# Nanobody edits against 4a-hydroxytetrahydrobiopterin dehydratase

The target is 4a-hydroxytetrahydrobiopterin dehydratase from *Mesonia*.

Target sequence: MSKLSETEINKRLEKLEGWQFEQNSIQTKFEFENFKETFSIMTRIAFEAEAQQHHPEWTNVFNTLSISLSTHDAGGVTEKDFKMAETIEKLIQTS

Starting nanobody, numbered sequentially: QVQLQESGGGLVQAGDSLRLSCAASGRTYILYTVGWFRQAPGKEREFVAGINWRLDNTHYADFVKGRFTISRDNVKNTVYLQMNSLKPEDTAVYYCAAAKKSSNFELEEKYDYWGQGTQVTVSS

Computed backbone of the complex, before any changes:
């Protein structure tokens, strides 16, 4: 598994709206309707993270969820990070 | 479901400024893009400005660059269109629209939710 270059990351982000490359990670922030919906979405993401064996760094404050994805062993952003981001977006759209 | 409500339209004189508001409610977390379109009498609806809902990246139609600014209030789930140096040619019904998918700000068919419009009239 290899670290993606910033050029490749930016190219991939053109097709992943709502995410940006910052601090050697890809990041997004969601604002949900209330805490119950936020926690429900987090629970679904957690199950997928466990299935992929790739866990996000995230922060929840009330109805907001900030998510940061990177691959520690690779020292940066990899295909695993983009796969997880795509999974998260699919969950959001189907919730 | 997402609902959009425009406000702030009215009658002004050429050279004046006006700020339009678009309040979004409902499941707003599914949105990727909010845009402003306008339609003058007898003309096709055209893109004015757009903003990425989560990242605040902006895009403007060539004809309004430098005069209009789009912005977002994170707390109020509201998008603004600040219109400065208004001209009679800016007279139109202004529509707020939102998309739950898409990276292309200008394509009208990509927008899933539309407000009812607010009239802006600029007299000489």
């Amino acid at each position: 598994m290899s670290k993606l270059s910033e050029t490749e990351i930016n190219k991939r982000l053109e097709k992943l709206e709502g995410w940006q490359f910052e601090q050697n990670s890809i990041q997004t922030k969601f604002e949900f309707e209330n805490f119950k919906e936020t926690f429900s979405i987090m629970t679904r993401i957690a199950f997928e993270a466990e299935a992929q064996q790739h866990h996000p760094e995230w922060t929840n404050v009330f109805n907001t969820l900030s998510i940061s994805l990177s691959t520690h062993d690779a020292g940066g952003v990899t295909e695993k990070d983009f796969k997880m981001a795509e999974t998260i977006e699919k969950l959001i759209q189907t919730s | 479901q997402v609902q959009l409500q425009e406000s702030g339209g009215g009658l002004v004189q050429a050279g004046d400024s006006l700020r339009l508001s678009c309040a979004a409610s409902g499941r707003t977390y599914i949105l990727y893009t909010v845009g402003w379109f306008r339609q003058a009498p007898g003309k096709e609806r055209e893109f004015v400005a757009g903003i990425n809902w989560r990242l605040d990246n902006t895009h403007y139609a060539d004809f309004v660059k430098g005069r209009f600014t789009i912005s977002r209030d994170n707390v109020k789930n509201t998008v603004y269109l600040q219109m400065n140096s208004l001209k009679p040619e800016d007279t139109a019904v202004y529509y707020c629209a939102a998309a739950k998918k898409s990276s292309n700000f200008e394509l009208e068919e990509k927008y899933d939710y539309w407000g009812q419009g607010t009239q802006v009239t600029v007299s000489s």

All structures and binding effects described here are computed predictions, not measurements.

## Asn52→Ile

Predicted binding after Asn52→Ile in the binder's CDR2 is essentially unchanged. The asparagine only grazes the target's Glu17 and Gly18, whereas isoleucine rests against Glu17. This extra nonpolar contact brings no evident benefit, and the starting design remains the incumbent.

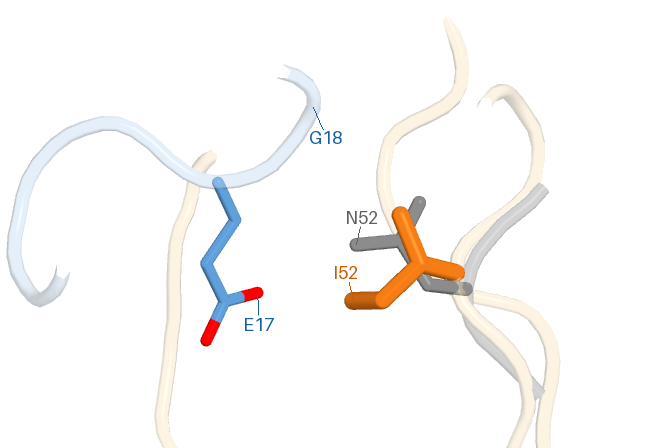
Asn52→Ile beside target Glu17 and Gly18, with the old side chain gray, the new one orange and target residues blue. Each close-up shows one of several predicted models, with close polar atoms joined by dashes; the description keeps to bonds found in a majority of the models.

## Tyr32→Val

Tyr32→Val in CDR1 produces tighter predicted binding than the incumbent. Valine keeps the tyrosine's contact with target Glu17 but cannot hydrogen-bond to Glu89. Binder Asn52 gains a hydrogen bond to the Glu17 backbone, while binder Tyr29 and Lys100 lose theirs to target Glu37 and Gln93. Despite these losses, the smaller side chain may let the binder settle better around Glu17. This mutant becomes the incumbent.

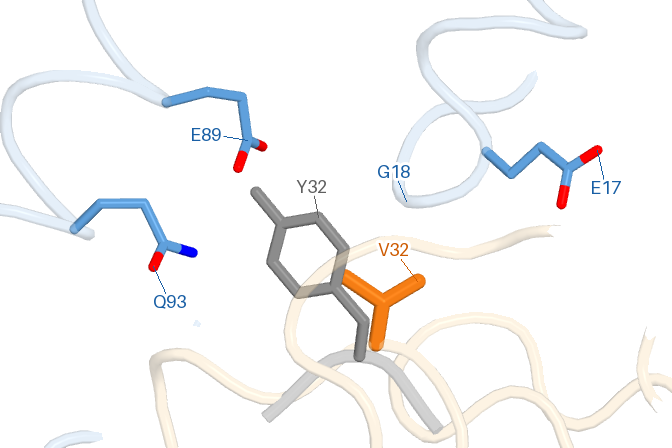
Tyr32→Val with target Glu17, Gly18, Glu89 and Gln93.

## Tyr29→Arg

The computed verdict on Tyr29→Arg in CDR1 is reduced binding. The tyrosine lies against target Phe32, Glu37 and Ile92. Arginine still touches the first two, forms a salt bridge with Glu37 and hydrogen-bonds to the Ser95 backbone, but it loses Ile92. The new polar contacts apparently cannot replace an aromatic ring on this partly hydrophobic patch, so Tyr29 stays.

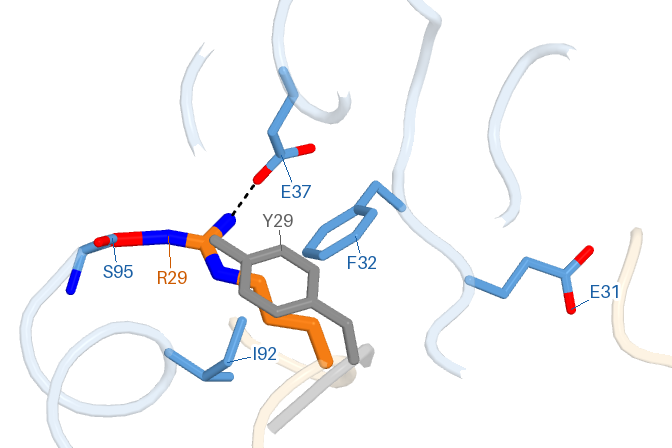
Tyr29→Arg with target Phe32, Glu37, Ile92 and Ser95.

## Leu55→His

With Leu55→His applied in CDR2, binding is expected to be maintained. Leucine contacts target Gly18 and Gln20; histidine keeps Gln20 and trades Gly18 for a hydrogen bond to the Glu17 backbone. Binder Tyr29 and Lys100 recover their hydrogen bonds, and binder Ser102 reaches target Lys15. These additions yield no clear advantage, and the edit is not kept.

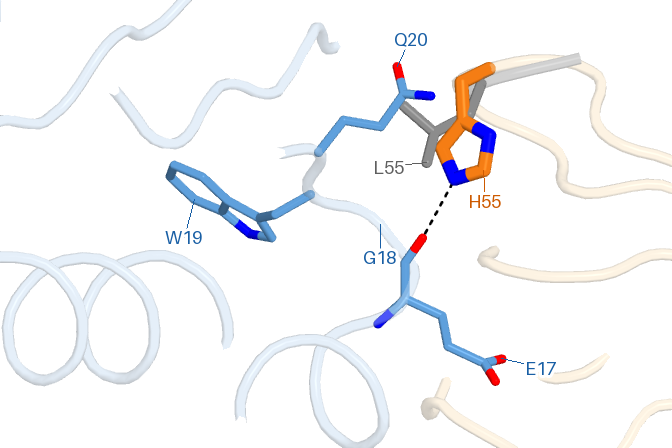
Leu55→His with target Glu17, Gly18, Trp19 and Gln20.

## Arg27→Tyr and Asn52→Phe

Predicted affinity for the mutant combining Arg27→Tyr in CDR1 with Asn52→Phe in CDR2 falls sharply, and the binder can no longer be placed reliably. In the incumbent, Arg27 hydrogen-bonds to the backbone of target Ile92, Gln93 and Ser95, and Asn52 to that of Glu17. Bulky rings may suit these polar roles poorly, but the two effects cannot be separated. Both edits are dropped.

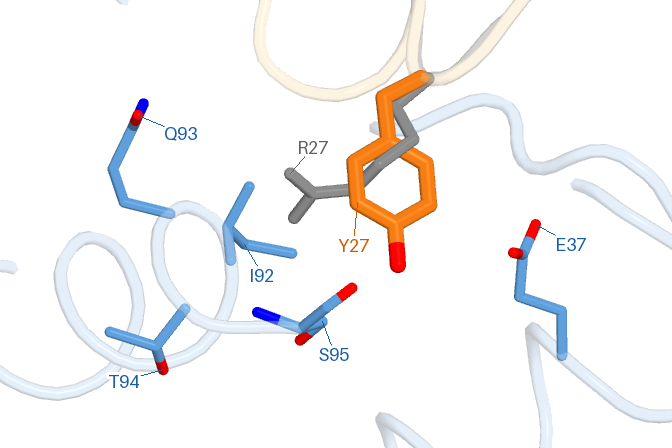
Arg27→Tyr laid onto the earlier design's pose, near target Ile92, Gln93 and Ser95.

## Leu55→Ile

Per the model, Leu55→Ile probably impairs recognition of the target. Isoleucine retains contact with target Gln20 but loses Gly18, perhaps because it branches closer to the backbone. Histidine also gave up Gly18 but added a hydrogen bond, whereas isoleucine offers nothing in exchange. The incumbent keeps Leu55.

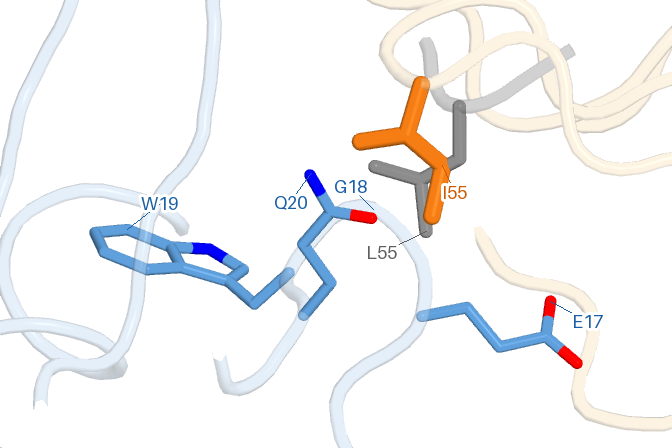
Leu55→Ile with target Gly18, Trp19 and Gln20.

## Arg54→Asn and Ser103→Tyr

Predicted binding after Arg54→Asn in CDR2 and Ser103→Tyr in CDR3 is greatly reduced, with no dependable bound arrangement. Arg54 normally lies against target Gly18 and Phe30, hydrogen-bonds to Thr28 and forms a salt bridge with Glu89. Ser103 bonds through its backbone to target Glu17. Short, neutral asparagine is unlikely to reproduce the arginine's network, although the tyrosine may also contribute. Neither edit is kept.

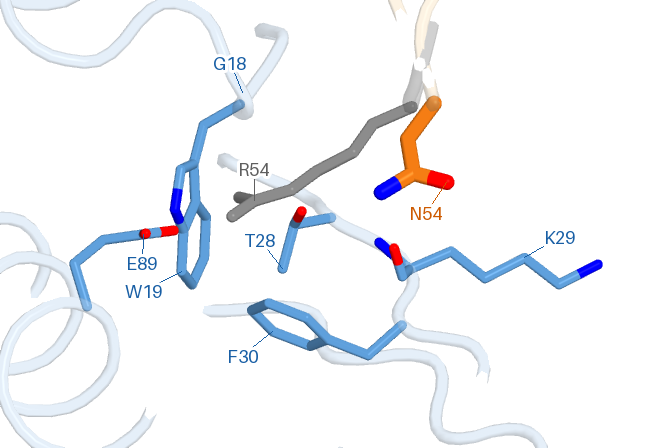
Arg54→Asn laid onto the earlier design's pose, with target Gly18, Thr28, Phe30 and Glu89.

## Tyr29→Phe

Tyr29→Phe produces predicted binding about equivalent to the incumbent's. Phenylalanine preserves the contacts with target Phe32, Glu37 and Ile92 and also touches Ser95, while binder Arg27 loses its hydrogen bond to Ile92. The ring therefore seems to matter more than the hydroxyl. With no gain, tyrosine is retained.

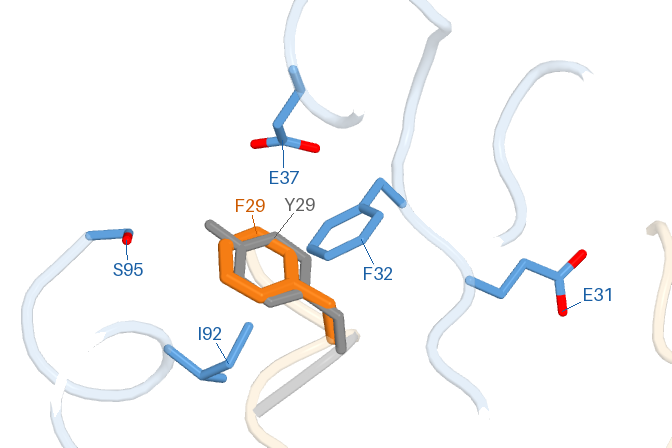
Tyr29→Phe with target Phe32, Glu37, Ile92 and Ser95.

## Tyr29→Ser

The computed verdict on Tyr29→Ser is reduced binding. Serine makes no lasting contact with the patch the ring covered, and the binder repositions. Binder Arg27 loses hydrogen bonds to target Ile92 and Ser95, and binder Ile30 loses its bond to Gln93. New contacts from binder Thr33 to Glu17, and from Arg54 to Glu17 and Lys29, do not compensate. The ring appears to hold CDR1 in place, and the edit is discarded.

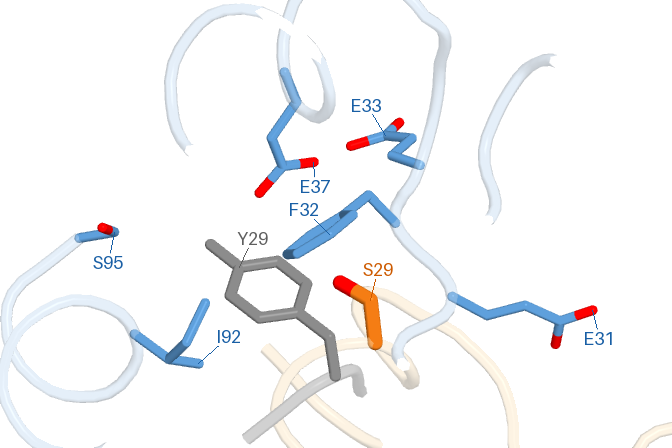
Tyr29→Ser with target Phe32, Glu37, Ile92 and Ser95.

## Arg54→Lys

With Arg54→Lys applied, binding is expected to be much weaker, and the model finds no trustworthy placement for the binder. Lysine keeps the positive charge but lacks arginine's flat guanidinium group, which can donate hydrogen bonds in several directions. Charge alone appears insufficient to engage target Thr28 and Glu89 while lying against Gly18 and Phe30. Arg54 stays.

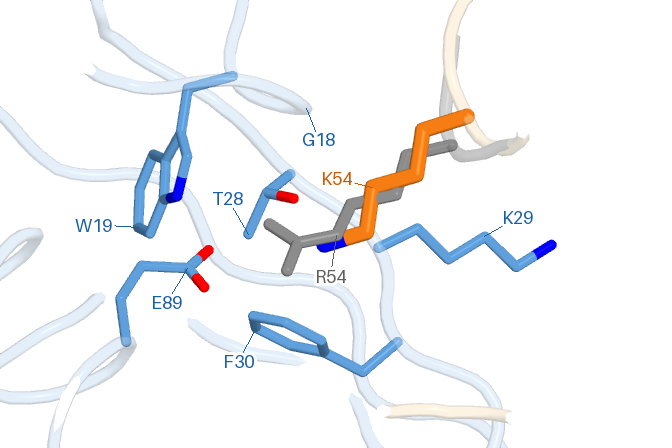
Arg54→Lys with target Gly18, Thr28, Phe30 and Glu89.

## Lys100→Tyr

Predicted affinity for the Lys100→Tyr mutant in CDR3 stays about the same. Tyrosine lies against target Gln93, which the lysine only brushes, but binder Ile30 loses its backbone hydrogen bond to that residue. The two changes may offset each other, and the incumbent stands.

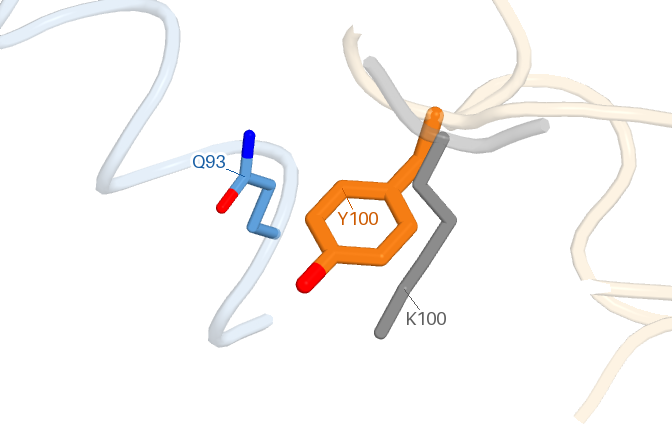
Lys100→Tyr with target Gln93.

## Ile30→Gln

Per the model, Ile30→Gln in CDR1 probably enhances recognition of the target. Isoleucine touches target Ile92 and bonds to Gln93 through its own backbone. Glutamine keeps both interactions, lies against Gln93, and adds hydrogen bonds to the backbone of Ile92, Gln93 and Ser95. Binder Arg27 gives up its bond to Ile92. An amide plausibly suits the exposed backbone groups where the target's last helix ends. This mutant becomes the incumbent.

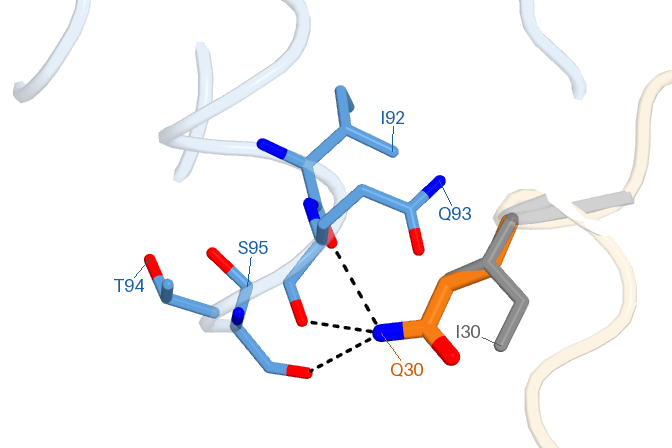
Ile30→Gln with target Ile92, Gln93 and Ser95.

## Asn52→Ser and Leu55→Ile

Predicted binding after Asn52→Ser and Leu55→Ile together is improved. Ser52 rests against target Glu17 and hydrogen-bonds to it, replacing the asparagine's bond to its backbone. Ile55 contacts Gly18 and Gln20 but loses the leucine's contact with Trp19. Binder Asn57 and Ser102 gain hydrogen bonds to Glu17, and Ser102 also touches Leu16. Binder Gln30 loses its bond to Ser95, and Arg72 loses a salt bridge with target Glu31.

Leu55→Ile alone was unfavorable in an earlier background, which suggests a role for the serine or the combination, but Asn52→Ser is not tested alone. Both edits enter the incumbent.

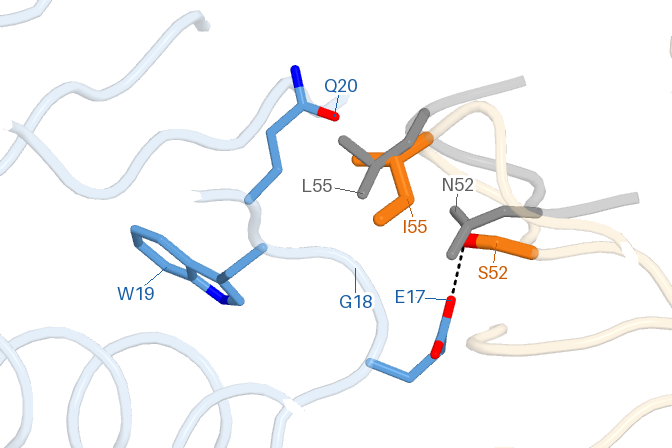
Asn52→Ser and Leu55→Ile with target Glu17, Gly18, Trp19 and Gln20.

## Gln30→Asn and Asn57→Ser

Gln30→Asn with Asn57→Ser in CDR2 produces far looser predicted binding than the incumbent. Asn30 loses the bonds to target Ile92 and Gln93 and only grazes Glu31, while Ser57 no longer holds Glu17. The binder settles differently: Arg27 releases target Ser95 and Ser52 releases Glu17, although binder Tyr29, Thr33 and Arg54 find new contacts. Both replacements are shorter and may lack the necessary reach, but neither can be blamed individually. Both are discarded.

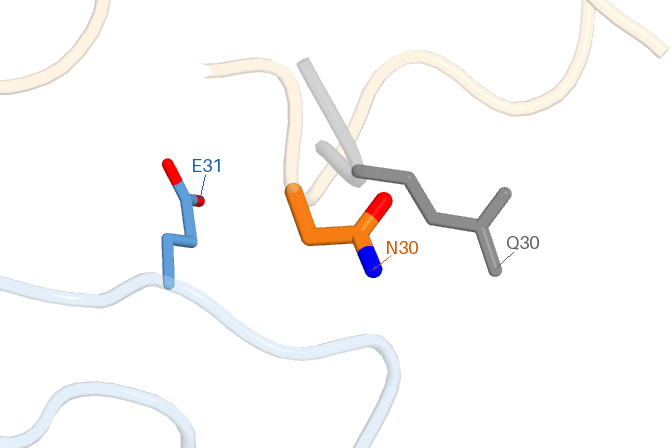
Gln30→Asn near target Glu31, with the old binder laid onto the new pose.

## Thr33→Val

The computed verdict on Thr33→Val in CDR1 is improved binding. Threonine has only marginal contact with target Glu17. Valine, similar in shape but with a methyl in place of the hydroxyl, sits against it, and binder Phe105 now does too. The gain may come from better nonpolar contact along the glutamate's carbon chain. This mutant becomes the incumbent.

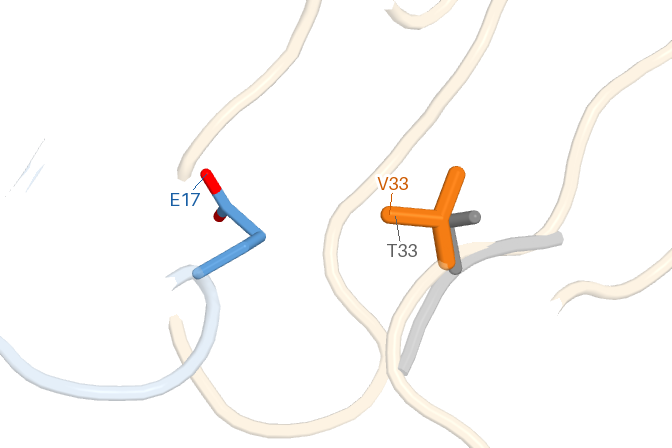
Thr33→Val with target Glu17.

## Gln30→Ser

With Gln30→Ser applied, binding is expected to be reduced. Serine scarcely reaches target Ile92 and loses the glutamine's hydrogen bonds to Ile92 and Gln93. Binder Lys101 replaces Lys100 against Gln93. Polarity without sufficient length appears inadequate at this position, so Gln30 stays.

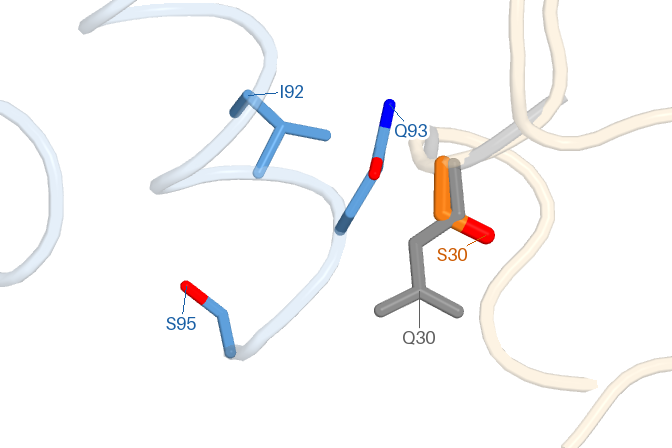
Gln30→Ser with target Ile92, Gln93 and Ser95.

## Ser102→Tyr

Predicted affinity for the Ser102→Tyr mutant in CDR3 goes down. Serine fits against target Leu16 and Glu17 and hydrogen-bonds to the Glu17 backbone. Tyrosine still touches Glu17 and extends to Glu14 and Lys15, but loses Leu16 and the hydrogen bond. Binder Phe105 also leaves Glu17, suggesting that the ring disturbs the close fit around this loop. The edit is not kept.

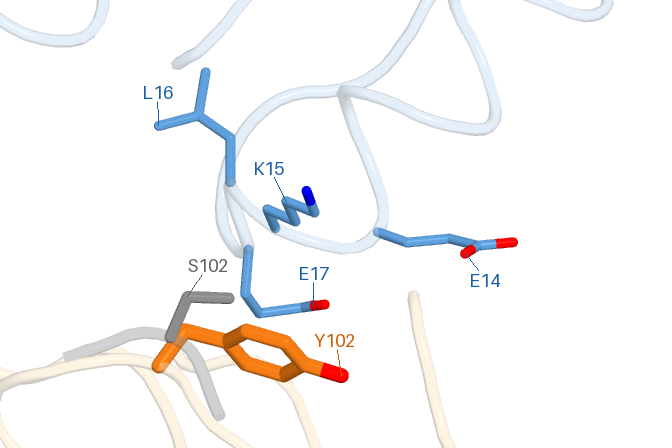
Ser102→Tyr with target Glu14, Lys15, Leu16 and Glu17.

## Tyr29→Asp and Ile55→Thr

Per the model, Tyr29→Asp with Ile55→Thr probably impairs recognition severely, leaving no credible bound arrangement. Aspartate removes the ring from target Phe32 and Ile92 and would put a negative charge near Glu37. Threonine offers less nonpolar surface to target Gly18 and Gln20. Either could contribute, and neither is carried forward.

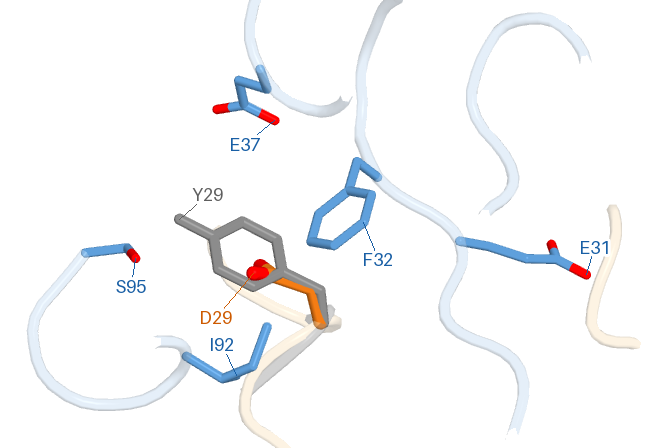
Tyr29→Asp laid onto the earlier design's pose, with target Phe32, Glu37 and Ile92.

## The resulting design

The best design overall carries Ile30→Gln, Tyr32→Val, Thr33→Val, Asn52→Ser and Leu55→Ile. It is predicted to bind far better than the starting nanobody, and its interface is modelled with confidence.

Final sequence: QVQLQESGGGLVQAGDSLRLSCAASGRTYQLVVVGWFRQAPGKEREFVAGISWRIDNTHYADFVKGRFTISRDNVKNTVYLQMNSLKPEDTAVYYCAAAKKSSNFELEEKYDYWGQGTQVTVSS

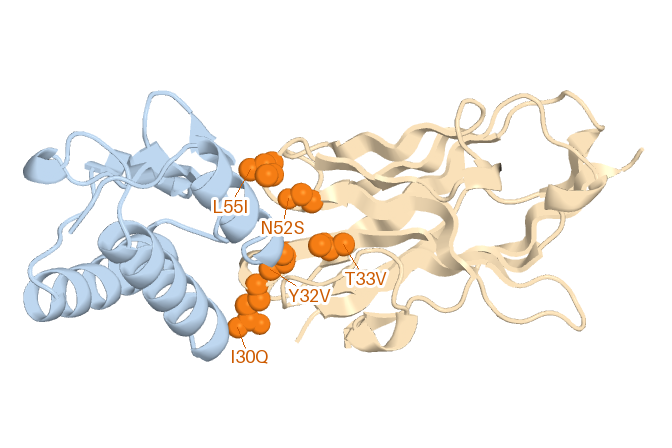
The whole final complex, with the target pale blue, the binder pale orange and side chains that differ from the start as orange spheres.

## What the predictions favor

The predictions favor a close fit around target Glu17, contacted by all three CDRs. Binder Val32, Val33 and Phe105 supply nonpolar contact, while Ser52, Asn57 and Ser102 supply hydrogen bonds. Compact side chains suit positions 32 and 102, where tyrosine fares worse.

Binder position 54 favors arginine, which links target Gly18, Thr28, Phe30 and Glu89; even lysine is a poor substitute. Position 55 is less exacting, although the effect of isoleucine depends on the surrounding edits.

Binder position 29 favors an aromatic ring, tyrosine or phenylalanine, against target Phe32, Glu37 and Ile92. Position 30 favors glutamine, long enough to bond to the backbone of Ile92 and Gln93, with binder Arg27 holding the nearby Ser95 backbone.

The changes to avoid are replacing Arg54, removing the ring at 29, shortening Gln30 and putting a bulky ring at 102. Added salt bridges or hydrogen bonds do not by themselves improve predicted binding, and they seem most useful when the existing fit is preserved.